# A minibinder against an acidic face of glyoxalase

This site on an Actinomycetes glyoxalase posed a mixed chemical problem: a binder had to cover a hydrophobic patch while accommodating the surrounding carboxylates, which are costly to take out of water. All structures and outcomes here were predicted computationally, and none was tested by experiment.

Target sequence: MSLHFEVVITCFLRDDTPDTVLNAVRWHLGLIADRPAGLDADEHMCPMLLPDPDSRLPGGDVASLRRQSRDRAAGAEFGWGLLSRNYWLDDEMGELATILDLLAPHVEEPGYGGFFREEFDGKPTVLTFRNGTRGATN

Starting minibinder, 67 residues: LTPEELAIFDFTEADFAPDADVDALKKRLRAKMAQLREEIGDREKRKTAAEISFDILARLNEVARNQ

Backbone model:
Amino acid sequence: MSLHFEVVITCFLRDDTPDTVLNAVRWHLGLIADRPAGLDADEHMCPMLLPDPDSRLPGGDVASLRRQSRDRAAGAEFGWGLLSRNYWLDDEMGELATILDLLAPHVEEPGYGGFFREEFDGKPTVLTFRNGTRGATN
Amino acid sequence: LTPEELAIFDFTEADFAPDADVDALKKRLRAKMAQLREEIGDREKRKTAAEISFDILARLNEVARNQ
């Protein structure tokens, strides 16, 4: 019997995010096939944000990274909108920290960054980004 | 993280020293998680282990950032 989590990451990365970081995110999402040359293969052994075709989450998994216009009131005119939703095995949950650390230095606005929730649990653990770091609260 | 939670993964507070070999500790954590996935049958205990593994890896990454 497998134990799964719903893992949602959602944020804007700054428009000036280095291409090395954007390509690492694209690779994790399965948008490009090859691990970028500068990405540590021991830390990033496989794409962790690939949509699972067998996902049991309502509506399935999501993998999206796109440059999009933002509200000009608070940030840059453009940013990189990230949305991923993944159906992870419980033994994959440690690796979430590594994904969040890849993103955190480049997140445009601190605040809400998604959540994770055990498949049969009604209460999510909220992910947040602060000052180039991340946190989790439930 | 309590000492009891760290002990699930064979960790102690001393493992988070400023001079820790973070890469080696991450490999230990990953190996232990794979082992526990095979050994623990209780749903709540597996959920707890998964959540603790996130917290430990997060803390190891913090130690690495400060080096």

The binder met the target through its helices 2 and 3. Each trial was compared with the parent sequence, meaning the best design up to that point.

## The hydrophobic patch and its acidic rim

Trial 1 combined R37L and F54Q. On helix 2, Arg37 touched target Leu89 and paired with Asp90 and Asp91; on helix 3, Phe54 lay against target Leu96, Ala97, Leu100, Phe116 and Ala136. The change was predicted to be strongly affinity-reducing. The variant could not be placed reliably on the target. Losing either the charge or the aromatic ring could have been responsible.

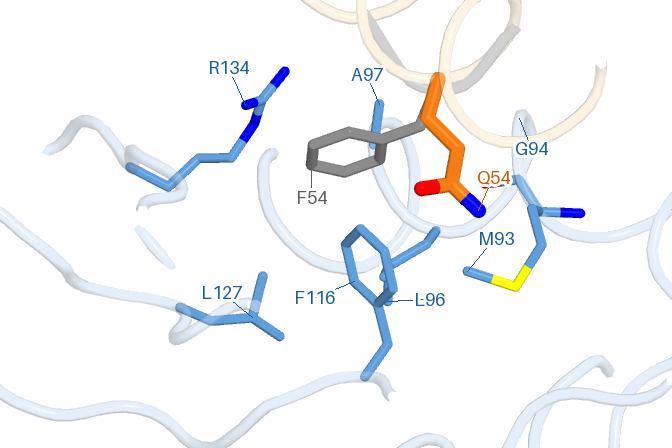
F54Q laid onto the parent's pose near target Leu96, Ala97 and Phe116, with the old side chain gray, the new one orange and target residues blue. The close-ups each come from a single predicted structure, whose polar contacts are dashed; only those that persist from model to model count as bonds in the text.

Trial 2 made D23K in helix 2, where Asp23 sat near the like charge of target Glu43. The interface was predicted to bind far better, and the substitution was kept. Lys23 formed salt bridges with target Asp40 and Asp42, so the reversal probably turned repulsion from this acidic loop into attraction.

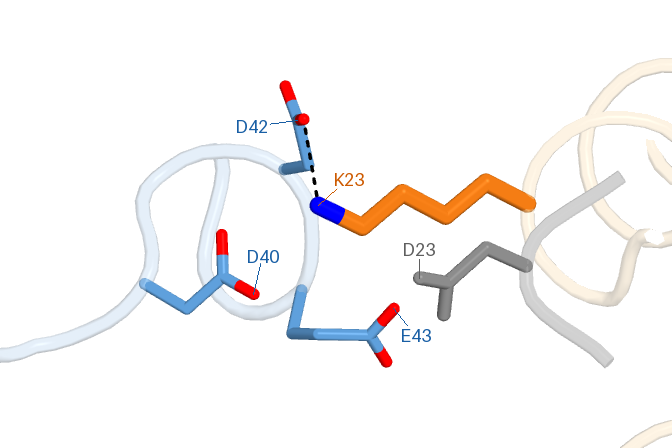
D23K beside target Asp40, Asp42 and Glu43.

Trial 3 paired R43P with K47L in helix 3, where Arg43 formed a salt bridge with target Glu118 and Lys47 with target Asp121. The parent sequence was expected to remain much the better binder. No dependable pose emerged, plausibly because charge pairing was lost, though this trial could not separate the substitutions.

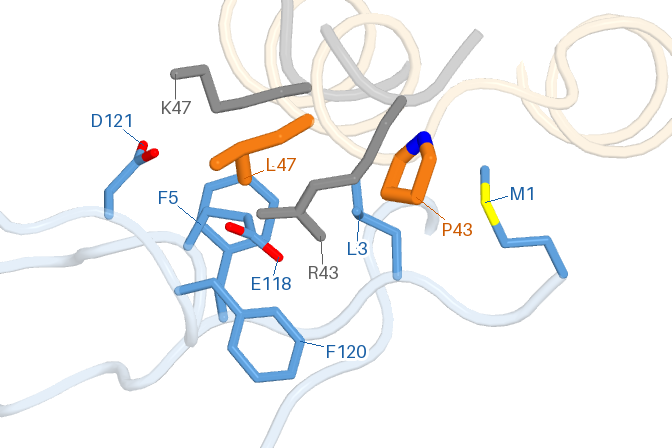
R43P and K47L laid onto the parent's pose near target Leu3, Glu118 and Asp121.

Trial 4 combined D42A and L57F. The binder's loop residue Asp42 grazed target Met1, while Leu57 in helix 3 rested on target Gly94 and Ala97. Grafting these onto the parent greatly loosened its modelled grip. Ala42 had no lasting contact, Phe57 traded target Ala97 for Glu95, and binder Phe54 lost target Phe116. A rigid ring may have fitted poorly against the target helix, but D42A could also have contributed.

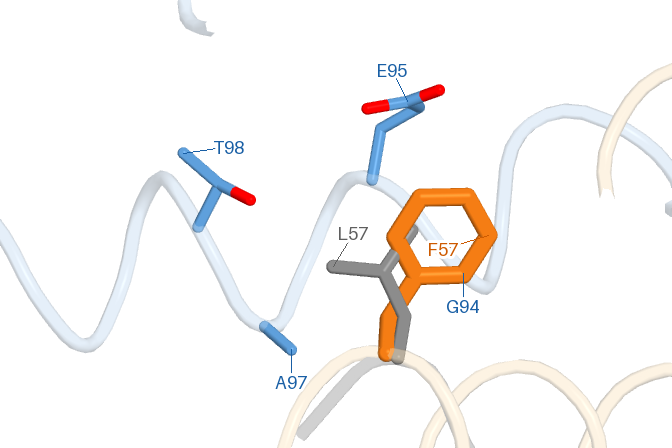
L57F beside target Gly94, Glu95 and Ala97.

Trial 5 made R30K in helix 2, where Arg30 lay against target Met45 and paired with Glu95. The computed effect was strongly unfavorable for binding. Lys30 kept the salt bridge but lost Met45; binder Lys23 also stopped packing against target Asp42, and binder Asn61 lost its hydrogen bond to target Thr98. Arginine's reach and flat guanidinium group apparently mattered beyond its charge.

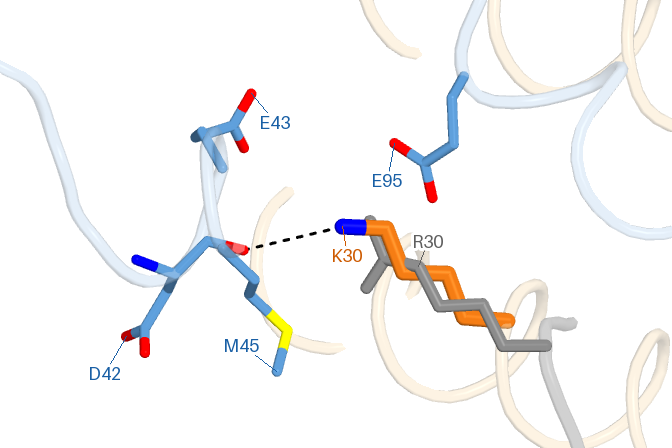
R30K with target Asp42, Glu43, Met45 and Glu95.

## Around the target's N-terminus, Asp91 and Phe116

Trial 6 made R46L in helix 3. Arg46 touched target Met1 and Leu3, hydrogen-bonded to the Met1 backbone and paired with Asp90. The substitution was predicted to enhance affinity and was carried forward. Leu46 nestled against target Met1, Leu3 and Asp90, while binder Arg37 picked up a salt bridge to Asp90 and a hydrogen bond to target Ser2. Leucine probably suited the nonpolar neighbors and left the carboxylate to Arg37.

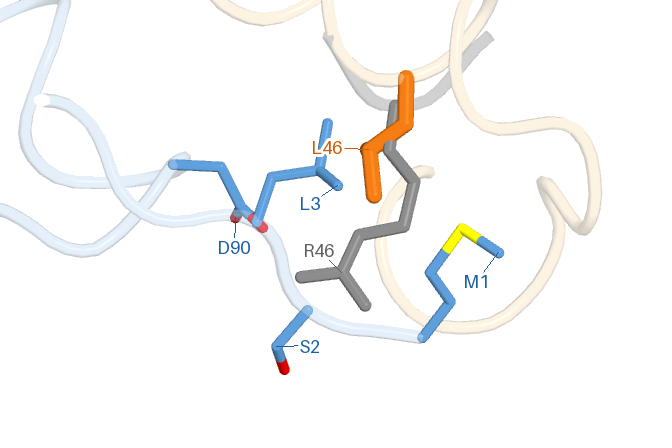
R46L among target Met1, Ser2, Leu3 and Asp90.

Trial 7 made E51R in helix 3, where Glu51 leaned on target Phe116. The interface was predicted to bind worse. Arg51 found no steady partner, binder Ser53 lost its hydrogen bond to the target Gly94 backbone, and binder Phe54 lost Phe116. The new side chain may have unsettled this stretch of helix without reaching a carboxylate.

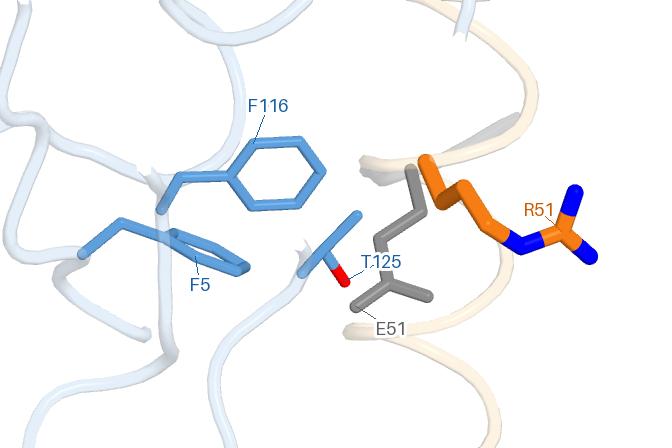
E51R near target Phe5, Phe116 and Thr125.

Trial 8 introduced I40P and G41N in the binder loop between helices 2 and 3, where both old residues only brushed target Met1. The variant was expected to match the parent as a binder and was not kept. Pro40 had no persistent contact, Asn41 still brushed Met1, and binder Met33 gained target Asp90. These loop side chains seemed to contribute little.

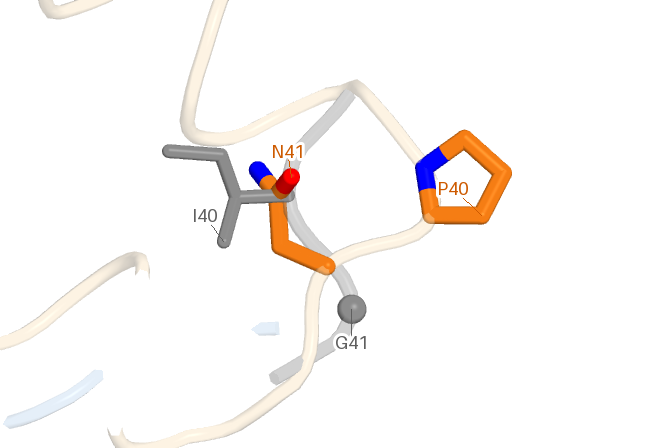
I40P and G41N, with no target residue close enough to be drawn.

Trial 9 made M33K in helix 2, where Met33 rested against target Asp91. The substitution sharply weakened the parent's predicted grip, and no reliable pose remained. Despite the nearby acids, lysine may have been too enclosed here to make up for the water it would shed.

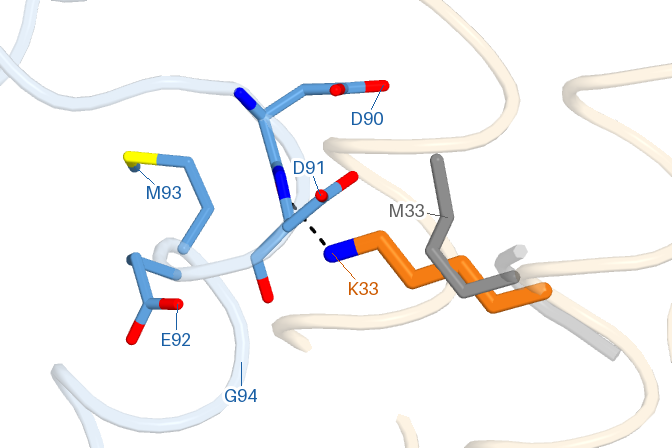
M33K near target Asp90, Asp91 and Glu92.

## The edges at target Arg134 and Glu43

Trial 10 combined L57M and E62D in helix 3. Leu57 touched target Gly94 and Ala97, whereas Glu62 had no regular partner on the target. The computed effect was favorable for binding, and both substitutions entered the parent sequence. Met57 kept leucine's contacts and Asp62 formed a salt bridge with target Arg134, although binder Glu51 lost target Phe116. The new charge pair, methionine's flexibility or both could explain the gain.

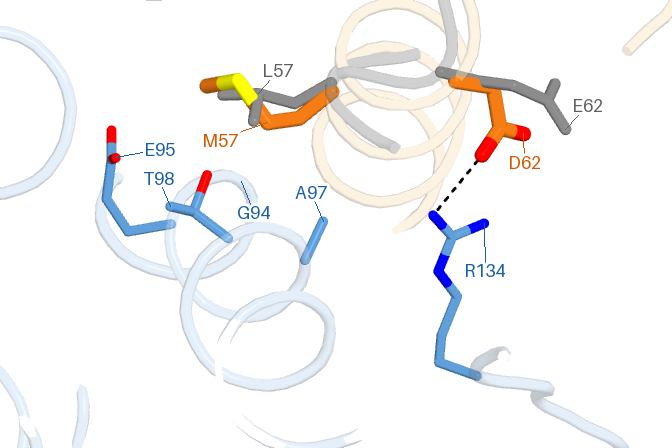
L57M and E62D with target Gly94, Ala97 and Arg134.

Trial 11 made D62I, replacing the aspartate paired with target Arg134. The change was predicted to reduce affinity. Ile62 made no stable contact, and although binder Arg65 no longer sat near the like charge of Arg134, that did not compensate. The salt bridge therefore appeared useful, while methionine's share in trial 10 stayed unknown.

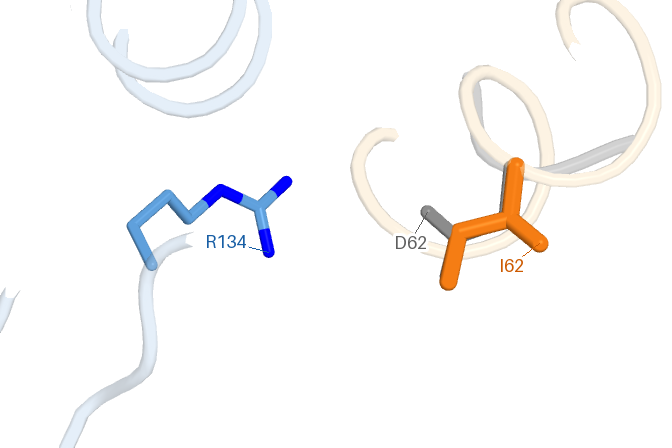
D62I beside target Arg134.

Trial 12 made K26Y in helix 2, where Lys26 lay along target Glu43 in a salt bridge. The modelled interface bound far worse. Tyr26 held no steady contact, and even the distant bridge from binder Arg65 to target Asp101 disappeared. This suggested that Lys26 helped set the position of the whole binder.

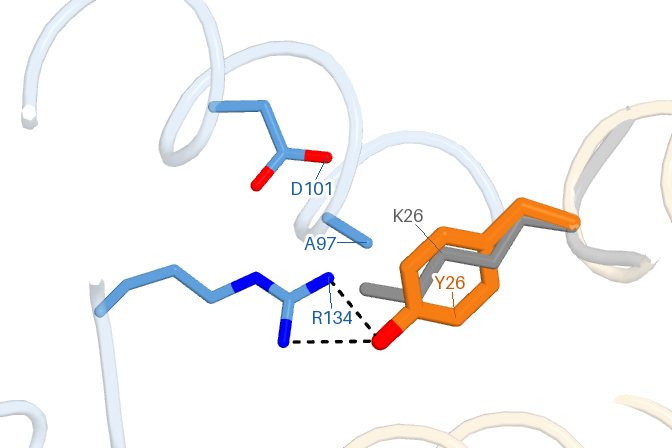
K26Y with the parent laid onto the variant's pose, showing target Ala97, Asp101 and Arg134.

## Along the binder's contact helices

Trial 13 made R43P alone; Arg43 touched target Met1 and Leu3 and paired with Glu118. The variant was expected to bind about as well as the parent and was not retained. Pro43 touched only Met1, so the salt bridge seemed dispensable, and proline is often tolerated at the start of a helix. This pointed toward K47L as the problem in trial 3, although the parent had since changed.

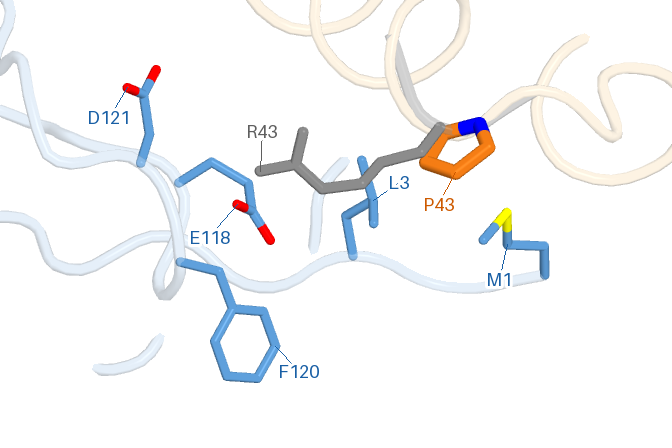
R43P near target Met1, Leu3 and Glu118.

Trial 14 made A58L in helix 3, where Ala58 touched target Arg134. Grafting it onto the parent left the predicted grip about the same, so alanine stayed. Leu58 added contact with target Ala97 and a backbone hydrogen bond to Arg134, but binder Asn61 lost its bond to target Thr98. The gains and loss may have cancelled.

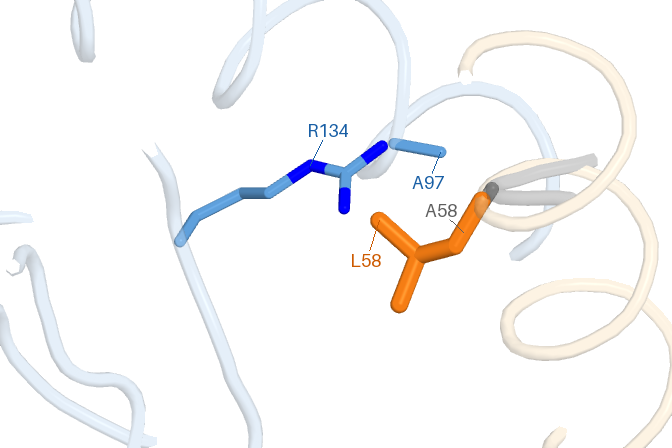
A58L beside target Ala97 and Arg134.

Trial 15 made L46M, where Leu46 sat against target Met1, Leu3 and Asp90. The computed effect on binding was neutral, and leucine stayed. Met46 kept the same partners, suggesting that either nonpolar side chain fitted. New backbone hydrogen bonds from binder Arg37 and Ile40 to target Met1 brought no evident benefit.

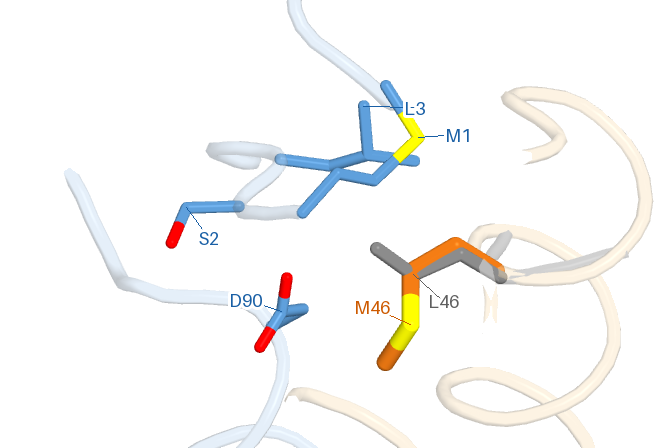
L46M among target Met1, Ser2, Leu3 and Asp90.

Trial 16 made R37H. Arg37 hydrogen-bonded to target Ser2, touched Leu89 and paired with Asp90 and Asp91. The substitution was predicted to be affinity-neutral and was not adopted. His37 lay against target Ser2, Leu89 and Asp90 and hydrogen-bonded to Asp90, which apparently made up for the salt bridges.

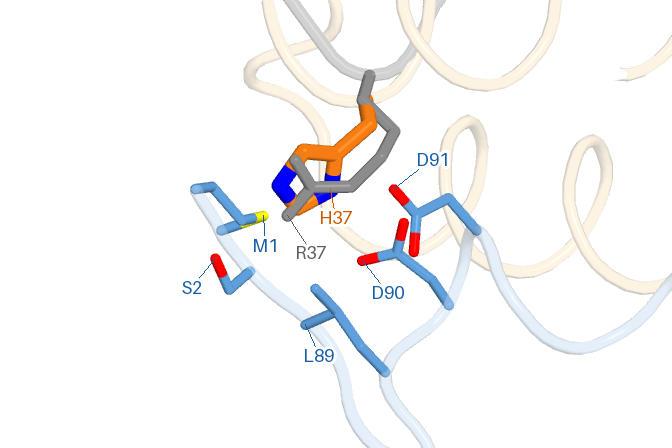
R37H with target Ser2, Leu89, Asp90 and Asp91.

Trial 17 made F54W, where Phe54 covered target Leu96, Ala97, Leu100, Phe116 and Ala136. The interface was predicted to bind worse. Trp54 lost Ala136 while keeping the others, so the larger ring probably matched the patch less closely.

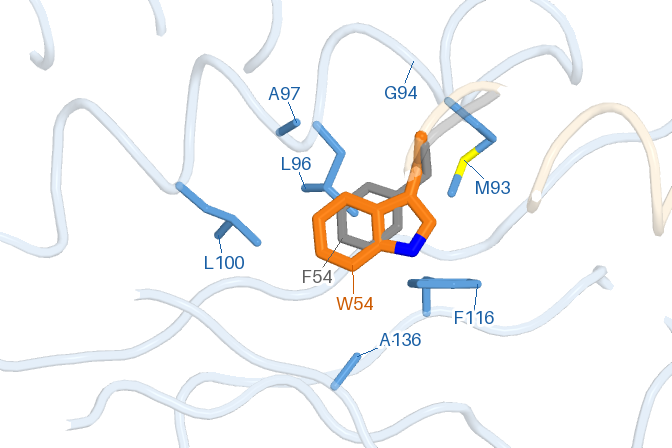
F54W among target Leu96, Ala97, Leu100, Phe116 and Ala136.

## The interface as a whole

The best design came from trial 10 and carried D23K, R46L, L57M and E62D. It was predicted to bind far better than the start, with a confidently modelled interface.

Final sequence: LTPEELAIFDFTEADFAPDADVKALKKRLRAKMAQLREEIGDREKLKTAAEISFDIMARLNDVARNQ

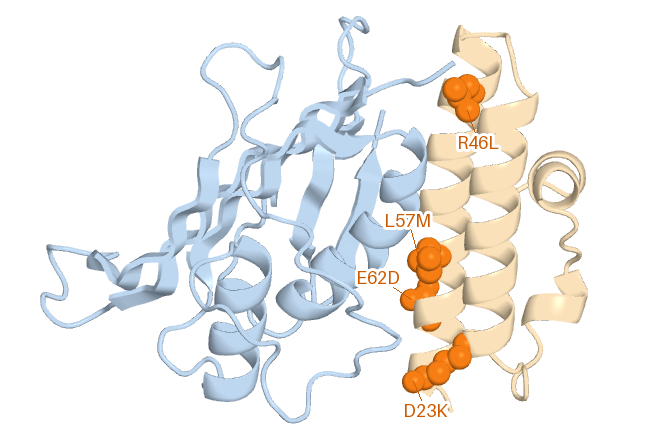
The final complex, with the target pale blue, the binder pale orange and side chains that differ from the start as orange spheres.

On binder helix 2, the predictions favored positive charges facing particular target acids: Lys23 at Asp40 and Asp42, Lys26 at Glu43, and arginine rather than lysine at position 30 for Glu95. Position 33 preferred methionine to lysine, while position 37 accepted arginine or histidine against target Asp90.

On helix 3, they favored Phe54 on the hydrophobic patch, leucine or methionine at 46, and probably Lys47 for target Asp121. Met57 on the target helix did well together with Asp62 facing target Arg134. Binder Ala50, Ser53, Asn61 and Arg65 also made contacts but were never varied, whereas positions 40, 41, 43 and 58 tolerated the substitutions tried.

The predictions argued against adding positive charge indiscriminately, as at binder positions 33 and 51, against replacing the charged residues at 26 and 62 with uncharged ones, and against a larger ring at 54 or, less certainly, an aromatic side chain at 57.